Engineer: The site on this bacterial YchJ-like middle NTF2-like domain-containing protein mixes aromatic and aliphatic side chains with charged ones. How does a binder cover the oily surfaces without stranding a charge away from water?

The target sequence is: MSSVAPTCHCGSENAFIDCCDRYLSGAESAPTAEALMRSRYSAFCLRNPDYLLATLQKDIRAKETRKALLKSFAGTQWRQLKVIRCQRGLLGDKAGEVEFAAFFTQDDEGGQLHERSRFVFEDERWFYVDGDILPPISLSRNEPCWCGSGRKLKKCHLA

The starting minibinder, 88 residues long, is: DDDDDPKNYFARVDVRLTNKDKTESEDHTVDIAASSKILLRNEAVRRVVEIVAASGPEFSAENFILTRLDKDGNILKKAERDYGRPFR

Computed backbone of the complex, before any changes:
């Protein structure tokens, strides 16, 4: 039997079963805006549309379709998440923001999503509302590429 | 260093901004250049963010359209790319 559990998709360095899986499975609700954001990122990695729909704020959820989410998964592979900052979104708060950069490959091209996402606490649960797309963050040319190849960024996917 | 690579990739970025109730819209077009396809996409995002910020807090963009160009501004192919949000 293996003594090493897989690490979480969200890059927290925790085992998946002790991190986002707790929320994705429905065993627990995400306790903070950051935990919700990380679990939604893991849901994109796992191509789980039902979790993504269930965690949208109700008015936003009414405007989204399962078909659109499934379409958005096609051709996109999420490679790395960097959580940059959190503002509010803790236990007892009614709102929060999480700023992150997420890196992906799509049709053999690399890309970056830099977003400041807004969350609200309603009905004893955190929900995603909306976010602002921000300019791509700058990365060091000599750091390891976000794709996991082991190559320097300048020799792989430039920031 | 690769930072000095020539900008040999060109595109036109088209973005439609709409207000919250979608009763008003603004269309913006800008041409961009970069040293790679990845950097071209990044530059497109940067320019769209600038356009949205300049138009005021009531306007937003759902997507933008990127059309690849040659160095003389001619469309290389009819491929439009819709760059929407994947986390929605």
């Amino acid at each position: 039997m293996s003594s090493v559990a897989p690490t979480c998709h969200c890059g927290s360095e925790n085992a998946f079963i002790d991190c986002c899986d707790r929320y994705l499975s429905g065993a627990e609700s995400a306790p903070t805006a950051e935990a919700l954001m990380r679990s939604r990122y893991s849901a994109f990695c796992l191509r789980n549309p039902d979790y993504l729909l269930a965690t949208l704020q109700k008015d936003i959820r009414a405007k989204e379709t399962r078909k659109a989410l499934l379409k958005s998964f096609a051709g996109t592979q999420w490679r790395q998440l960097k959580v940059i900052r959190c503002q509010r979104g803790l236990l007892g708060d009614k709102a929060g923001e999480v700023e992150f950069a997420a890196f992906f490959t799509q049709d053999d091209e690399g890309g970056q999503l830099h977003e400041r996402s807004r969350f609200v606490f309603e009905d004893e649960r955190w929900f995603y509302v909306d976010g602002d797309i921000l300019p791509p963050i700058s990365l060091s040319r000599n750091e390891p590429c976000w794709c996991g190849s082991g190559r320097k960024l300048k020799k792989c996917h430039l920031a | 260093d690769d930072d000095d690579d020539p900008k040999n990739y060109f595109a036109r970025v088209d973005v439609r901004l709409t207000n919250k109730d979608k009763t008003e819209s603004e269309d913006h077009t800008v041409d961009i250049a970069a040293s790679s396809k990845i950097l071209l996409r990044n530059e497109a995002v940067r320019r769209v963010v600038e356009i949205v910020a300049a138009s005021g807090p009531e306007f937003s963009a759902e997507n933008f359209i990127l059309t690849r160009l040659d160095k003389d501004g001619n469309i290389l192919k009819k491929a439009e790319r819709d760059y929407g949000r994947p986390f929605r």

Analyst: The structures and the changes in binding discussed here all come from computation, and none is a measurement. At the start, the binder's first helix lays Ile38 against target Gly110, His157 and Leu158, Arg41 against Phe104, and Asn42 and Val45 against Pro136. In the binder's final loop, Phe87 sits among target Tyr41, Phe44, Trp78, Phe100 and Leu113.

Engineer: What does Phe87Met do?

Analyst: Predicted binding is about the same, so the starting sequence remains the working design. Methionine meets the same five target residues and adds a backbone hydrogen bond to target Glu115, while binder Pro86 moves from target Trp78 to Gly131. A flexible hydrophobic chain apparently serves this pocket as well as a ring.

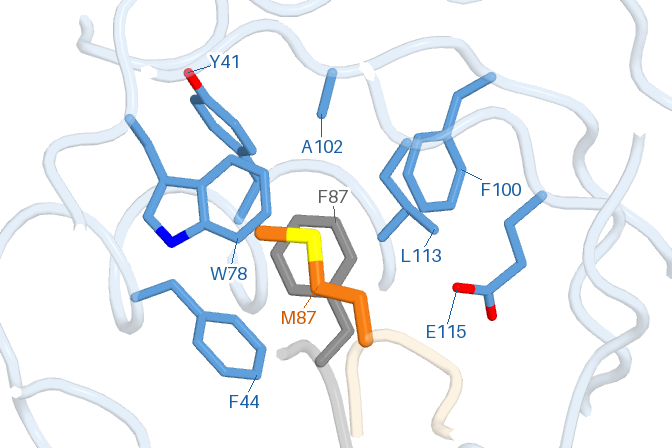
Phe87Met is shown with the old side chain gray, the new one orange, and target residues including Tyr41, Phe44 and Trp78 blue. In every panel, a dashed line is a polar contact in that particular model; the text follows the consensus of the predictions, so the two can differ.

Engineer: And Val45Glu in the first helix, with Arg85Phe in the final loop?

Analyst: That mutant is a far poorer predicted binder. Val45 rested on target Pro136 and Arg85 on target Ile133, and now no reliable pose emerges. Burying a carboxylate against proline could be costly, as could losing the arginine, but the effects cannot be separated.

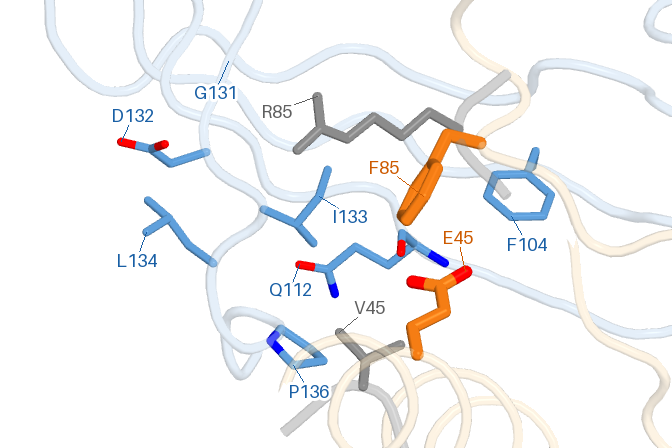
Val45Glu and Arg85Phe are shown with target Phe104, Ile133 and Pro136.

Engineer: How about Asp2Trp with Asn42Val?

Analyst: The modelled interface deteriorates sharply, and the binder's placement becomes uncertain. Asp2 formed a salt bridge with target Arg141, which tryptophan cannot do. Asn42 lay against target Pro136, where a branched valine may fit awkwardly. Either replacement could be responsible.

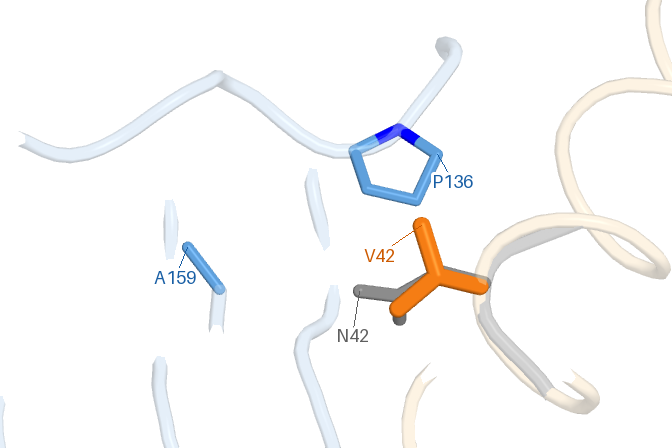
Asn42Val is overlaid on the earlier pose beside target Pro136 and Ala159.

Engineer: What happens with Asp3Trp and Ile38Ser?

Analyst: This is a much poorer predicted binder, with no dependable pose. Asp3 had no lasting contact, whereas Ile38 touched target Gly110, His157 and Leu158. A small, polar serine plausibly gives up that packing, although the tryptophan may also contribute.

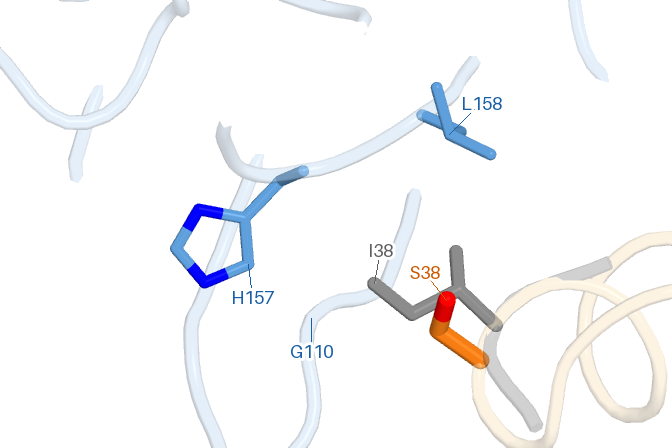
Ile38Ser is overlaid on the earlier pose with target Gly110, His157 and Leu158.

Engineer: What about Asp5Leu, in the binder's opening loop?

Analyst: The modelled interface improves greatly, and this becomes the working design. Asp5 had no steady partner, and leucine only grazes target Leu158. Elsewhere, binder Ile38 trades target His157 for Trp146, and target Glu109 gains packing from binder Lys37 and a salt bridge from binder Arg68. The leucine's own contact hardly explains so large a gain. Perhaps a nonpolar residue here lets the neighboring surfaces settle together.

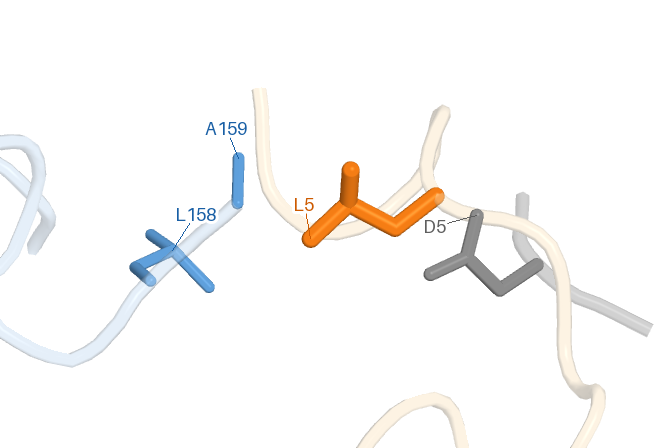
Asp5Leu is shown near target Leu158 and Ala159.

Engineer: With Leu5 in place, what do Asp2Pro and Tyr83Asn do?

Analyst: They give a far poorer predicted binder that cannot be placed with confidence. Asp2 lightly touched target Leu139, Arg141 and Leu158, and Tyr83, in the binder's fourth strand, leaned on target Ile133. Asparagine would offer much less nonpolar surface, while proline restricts the backbone, so both are possible causes.

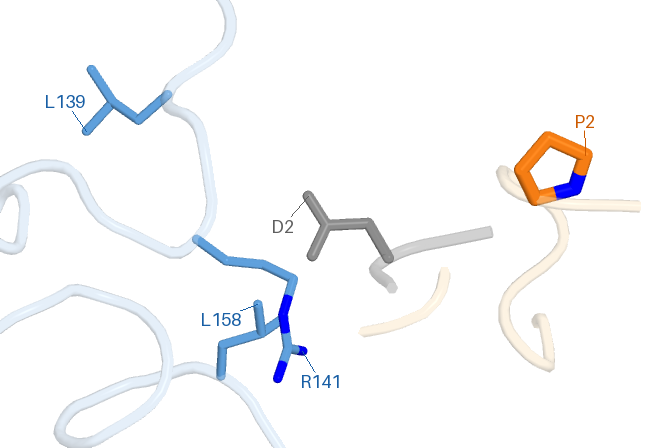
Asp2Pro is overlaid on the earlier pose with target Leu139, Arg141 and Leu158.

Engineer: And Val45Phe alone?

Analyst: The modelled interface deteriorates severely. Valine fitted against target Pro136, but with phenylalanine there is no trustworthy pose. The likely problem is a ring too large for the space between the helix and the target. Together with the glutamate mutant, this suggests that the position needs to be compact as well as nonpolar.

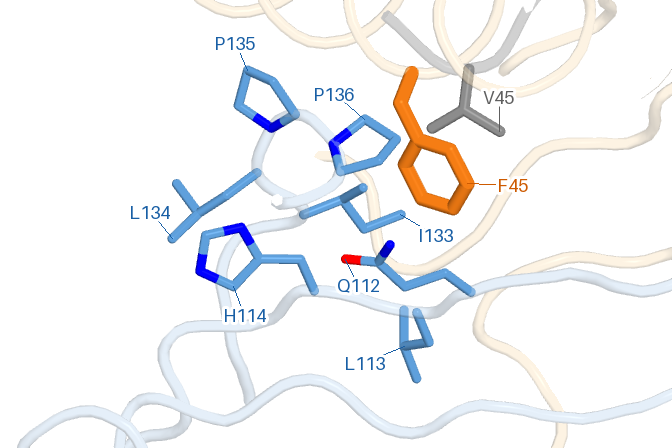
Val45Phe is shown among target residues including Gln112, Leu134 and Pro136.

Engineer: What comes of pairing Ile38Tyr with Phe87Met?

Analyst: The pair makes a better predicted binder, and both replacements join the working design. Tyr38 keeps isoleucine's contacts with target Gly110 and Trp146, reaches Gly111, His157 and Leu158, and hydrogen-bonds to Gln112. Met87 again fills the aromatic pocket, with a backbone hydrogen bond to target Glu115, though binder Lys37 and Arg68 lose their hold on target Glu109. Since Phe87Met alone made little difference earlier, tyrosine's broader coverage is the likelier cause, but a joint effect remains possible.

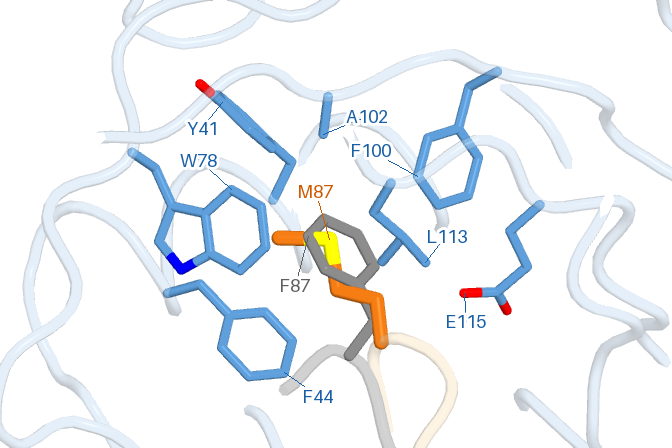
Phe87Met is shown with target Tyr41, Phe44, Trp78, Phe100 and Glu115.

Engineer: How do Tyr83Met and Arg88Glu fare?

Analyst: The mutant is a much poorer predicted binder, and its pose shifts. Tyr83's packing against target Ile133 gives way to a faint methionine contact with target Val129. Arg88 had a salt bridge to target Glu64, a backbone hydrogen bond to Arg40 and packing against Ile60 and Tyr128, and glutamate keeps none of these. Repulsion from Glu64 and loss of the tyrosine ring are both reasonable explanations.

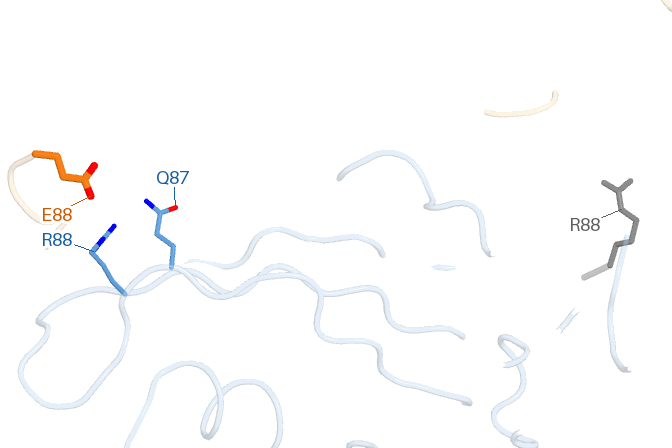
Arg88Glu is shown near target Gln87 and Arg88, with the old binder overlaid on the new pose.

Engineer: What about the loop replacements Glu24Lys and Gly84Met?

Analyst: The modelled interface improves, and the working design takes both. Position 24 has no stable target contact before or after. Gly84 had none either, while methionine brushes target Leu113 and Ile133. Binder Leu5 now rests on target Leu158, as binder Ser36 and Tyr38 leave it and Tyr38 also leaves target His157. Extra nonpolar cover or the altered charge might help, but these modest contacts do not settle the cause.

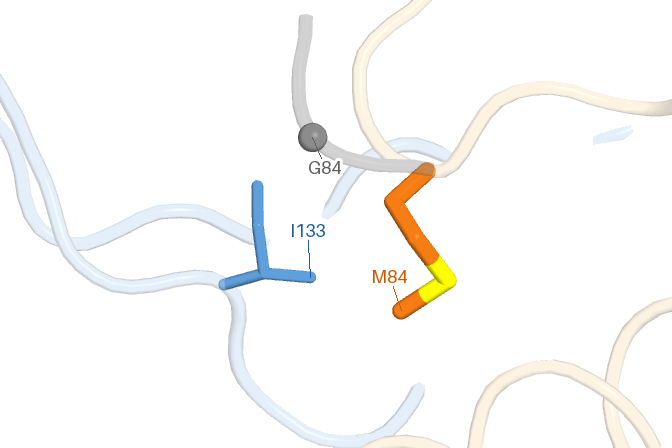
Gly84Met is shown beside target Ile133, with the old binder overlaid on the new pose.

Engineer: In the first helix, what do Tyr38Met and Val49Ile do?

Analyst: Predicted binding holds level, and neither is kept. Met38 loses the hydrogen bond to target Gln112 but retains Gly110, Gly111 and Trp146 and adds Phe103. Ile49 extends valine's contact with target Pro135 to Leu134. The hydrogen bond therefore seems dispensable, at least when there is added packing to offset its loss.

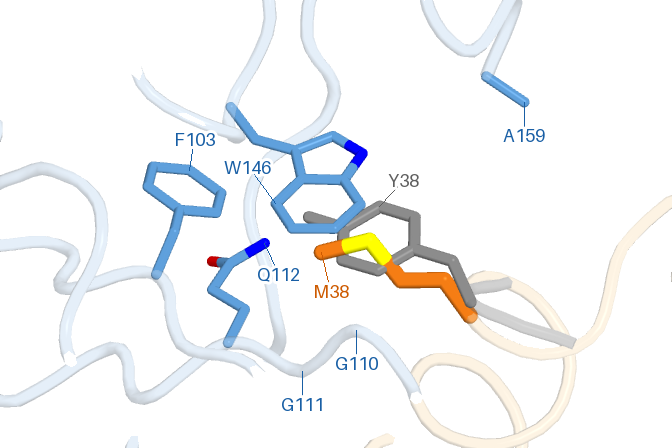
Tyr38Met is shown with target Phe103, Gly110, Gly111, Gln112 and Trp146.

Engineer: And Asp31Glu with Lys77Arg?

Analyst: The modelled interface is essentially unchanged, so the working design stands. Position 31, in the binder's second strand, and position 77, in a loop, make no persistent target contact in either form. Both replacements also preserve charge, so little effect is reasonable.

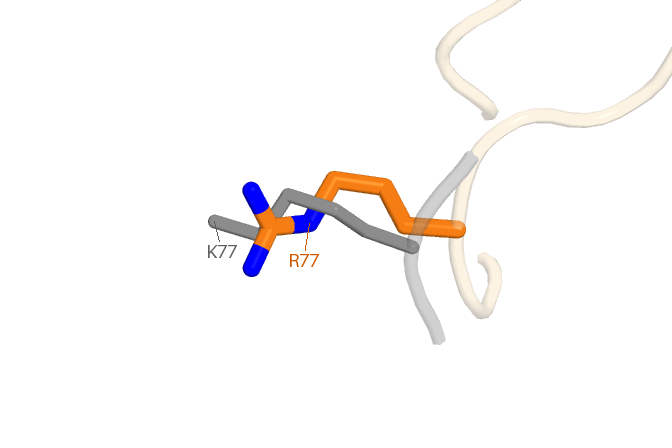
Lys77Arg is shown with no target residue close enough to draw.

Engineer: What happens with Asn42Asp and Met87Phe?

Analyst: The result is a far poorer predicted binder. Asp42 stays against target Pro136 and even gains a hydrogen bond to the backbone of target Gln112. Phe87 touches target Phe44, Trp78 and Leu113 but lacks methionine's contacts with Tyr41 and Phe100. Binder Tyr38 slips from target Gly110 and Gly111 toward His157, and binder Leu5 leaves target Leu158. One hydrogen bond may not repay the cost of taking a carboxylate out of water, though this pair alone cannot assign the blame.

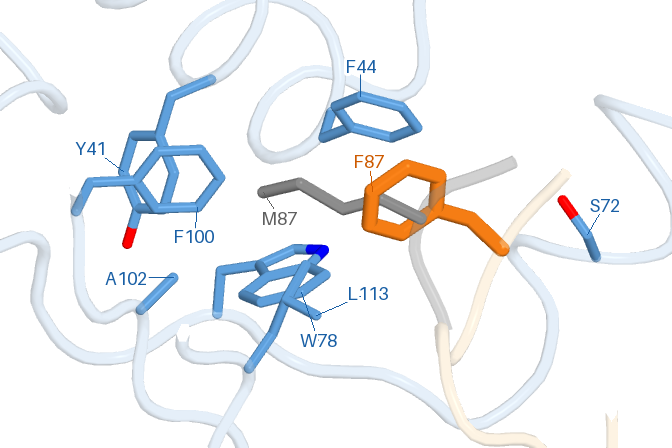
Met87Phe, paired here with Asn42Asp, is shown among target Phe44, Trp78 and Leu113.

Engineer: What does Met87Phe do by itself?

Analyst: It is a comparable predicted binder, and Met87 stays. Phenylalanine again misses target Tyr41 and Phe100, and binder Leu5 again loses target Leu158, but binder Tyr38 holds on to the target glycines and binder Ser36 engages target His157 and Leu158. This points to Asn42Asp as the damaging half of the previous pair. Since asparagine and aspartate are similar in shape, charge is the probable reason.

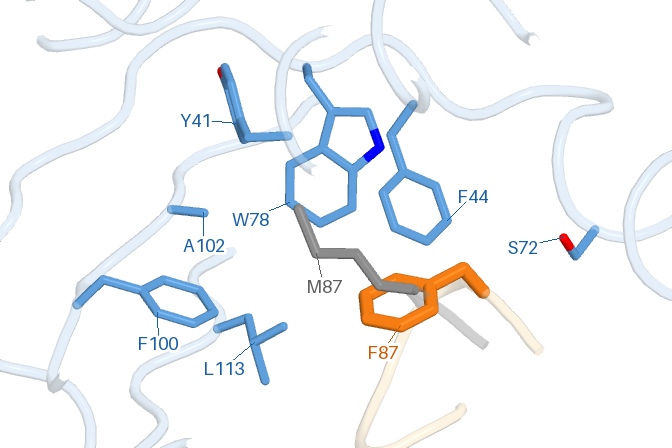
Met87Phe is shown with target Tyr41, Phe44, Trp78, Phe100 and Leu113.

Engineer: Back in the opening loop, how about Asp2Ile and Asp3Val?

Analyst: The modelled interface neither improves nor deteriorates appreciably, and both aspartates remain. Position 2 exchanges a backbone hydrogen bond to target Arg141 for packing against target Leu158, while position 3 loses a glancing contact with Arg141. Neither acidic side chain appears essential.

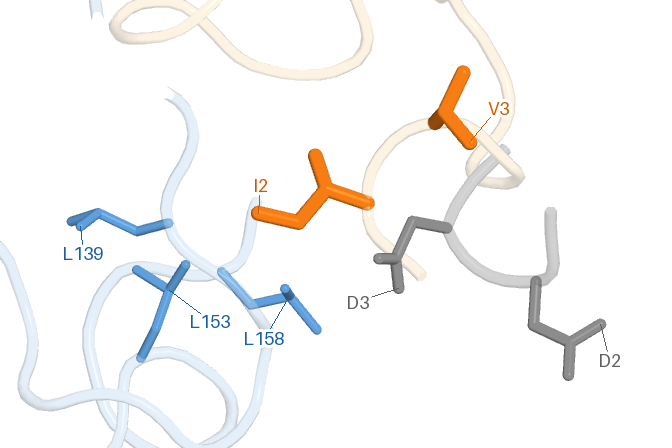
Asp2Ile and Asp3Val are shown with target Leu139, Leu153 and Leu158, with the old binder overlaid on the new pose.

Engineer: And Asp3Met on its own?

Analyst: Predicted binding barely moves, so it is not carried forward. Aspartate only skimmed target Arg141, and methionine finds no steady partner. A hydrophobic side chain presumably adds little when it has nothing to rest against.

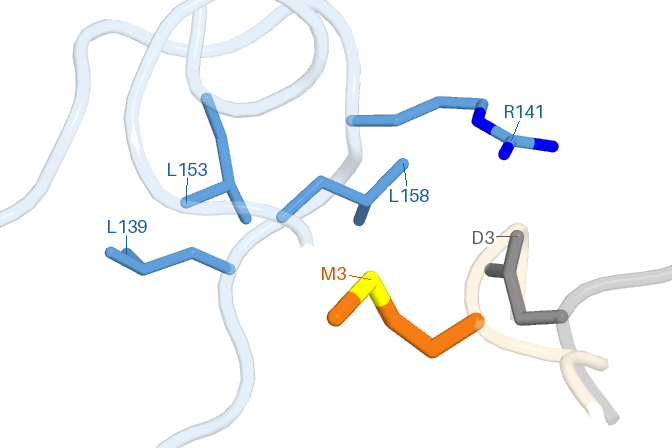
Asp3Met is shown with target Leu139, Arg141, Leu153 and Leu158.

Engineer: What do Asp2Glu and Lys37His do together?

Analyst: They make an equivalent predicted binder, leaving the working design as it is. Glu2 loses the backbone hydrogen bond to target Arg141. In the first helix, His37 packs against target Glu109 and hydrogen-bonds to it, where lysine made only slight contact. The gain and loss may cancel, or both may be minor.

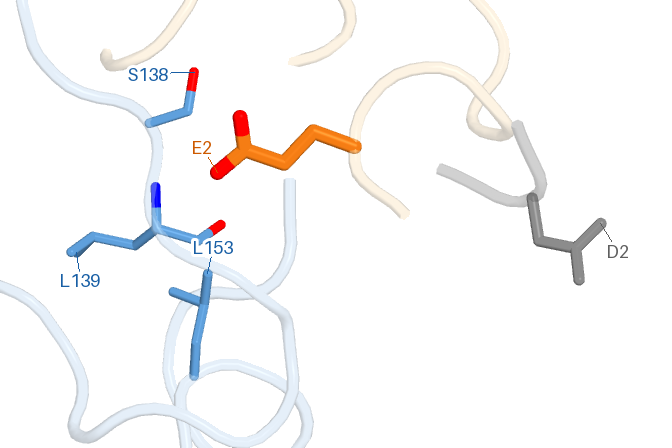
Asp2Glu is shown with target Ser138, Leu139 and Leu153, with the old binder overlaid on the new pose.

Engineer: What about Arg88His, at the binder's C terminus?

Analyst: The modelled interface is about as good as before, and Arg88 stays. In this working design, arginine only grazes target Arg40, Phe44, Glu64 and Leu69. Histidine makes a backbone hydrogen bond to target Arg40 and lies against target Tyr128. A full positive charge seems unnecessary here, although a negative one may still be unwelcome.

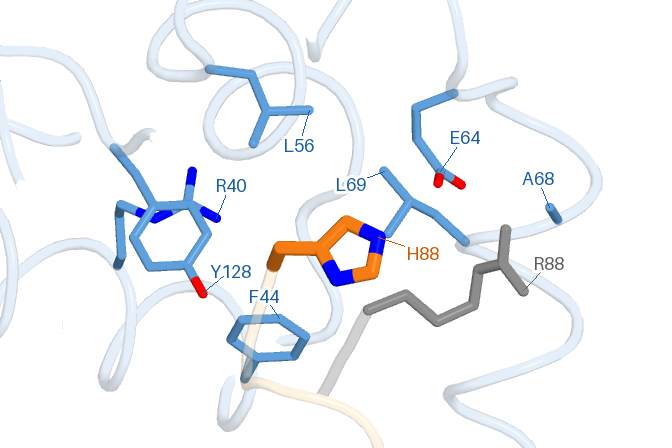
Arg88His is shown among target residues including Arg40, Glu64 and Tyr128.

Engineer: Which design comes out best overall?

Analyst: The one carrying Asp5Leu, Glu24Lys, Ile38Tyr, Gly84Met and Phe87Met. It is a far better predicted binder than the start, and its interface is modelled with confidence.

Its sequence is: DDDDLPKNYFARVDVRLTNKDKTKSEDHTVDIAASSKYLLRNEAVRRVVEIVAASGPEFSAENFILTRLDKDGNILKKAERDYMRPMR

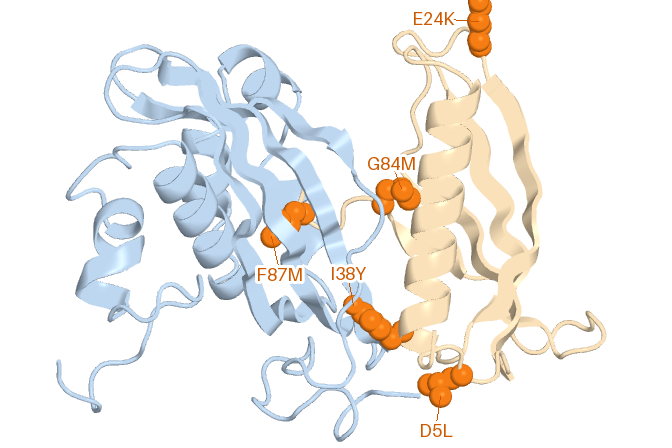
The final complex is shown with the target pale blue, the binder pale orange, and side chains that differ from the start as orange spheres.

Engineer: So what does this target want from a binder?

Analyst: The predictions favor an interface carried by the binder's first helix and final loop. On the helix, they favor a large residue such as tyrosine at 38 against target Gly110, Gly111 and Trp146, with neutral asparagine at 42 and compact valine at 45 against target Pro136. Binder Arg41 and Val49 extend that face over target Phe104 and Pro135. In the loop, either methionine or phenylalanine at 87 suits the aromatic pocket, with binder Arg85 pairing with target Glu115 and Pro86 covering target Trp78.

Leucine is strongly favored over aspartate at binder position 5, and Lys24 and Met84 are favored as a pair, while positions 2 and 3 tolerate several side chains. The predictions argue most directly against a bulky ring at 45 and a negative charge at 42. On the weaker evidence of paired replacements, they also discourage glutamate at 45 or 88, serine at 38, valine at 42, and giving up Tyr83.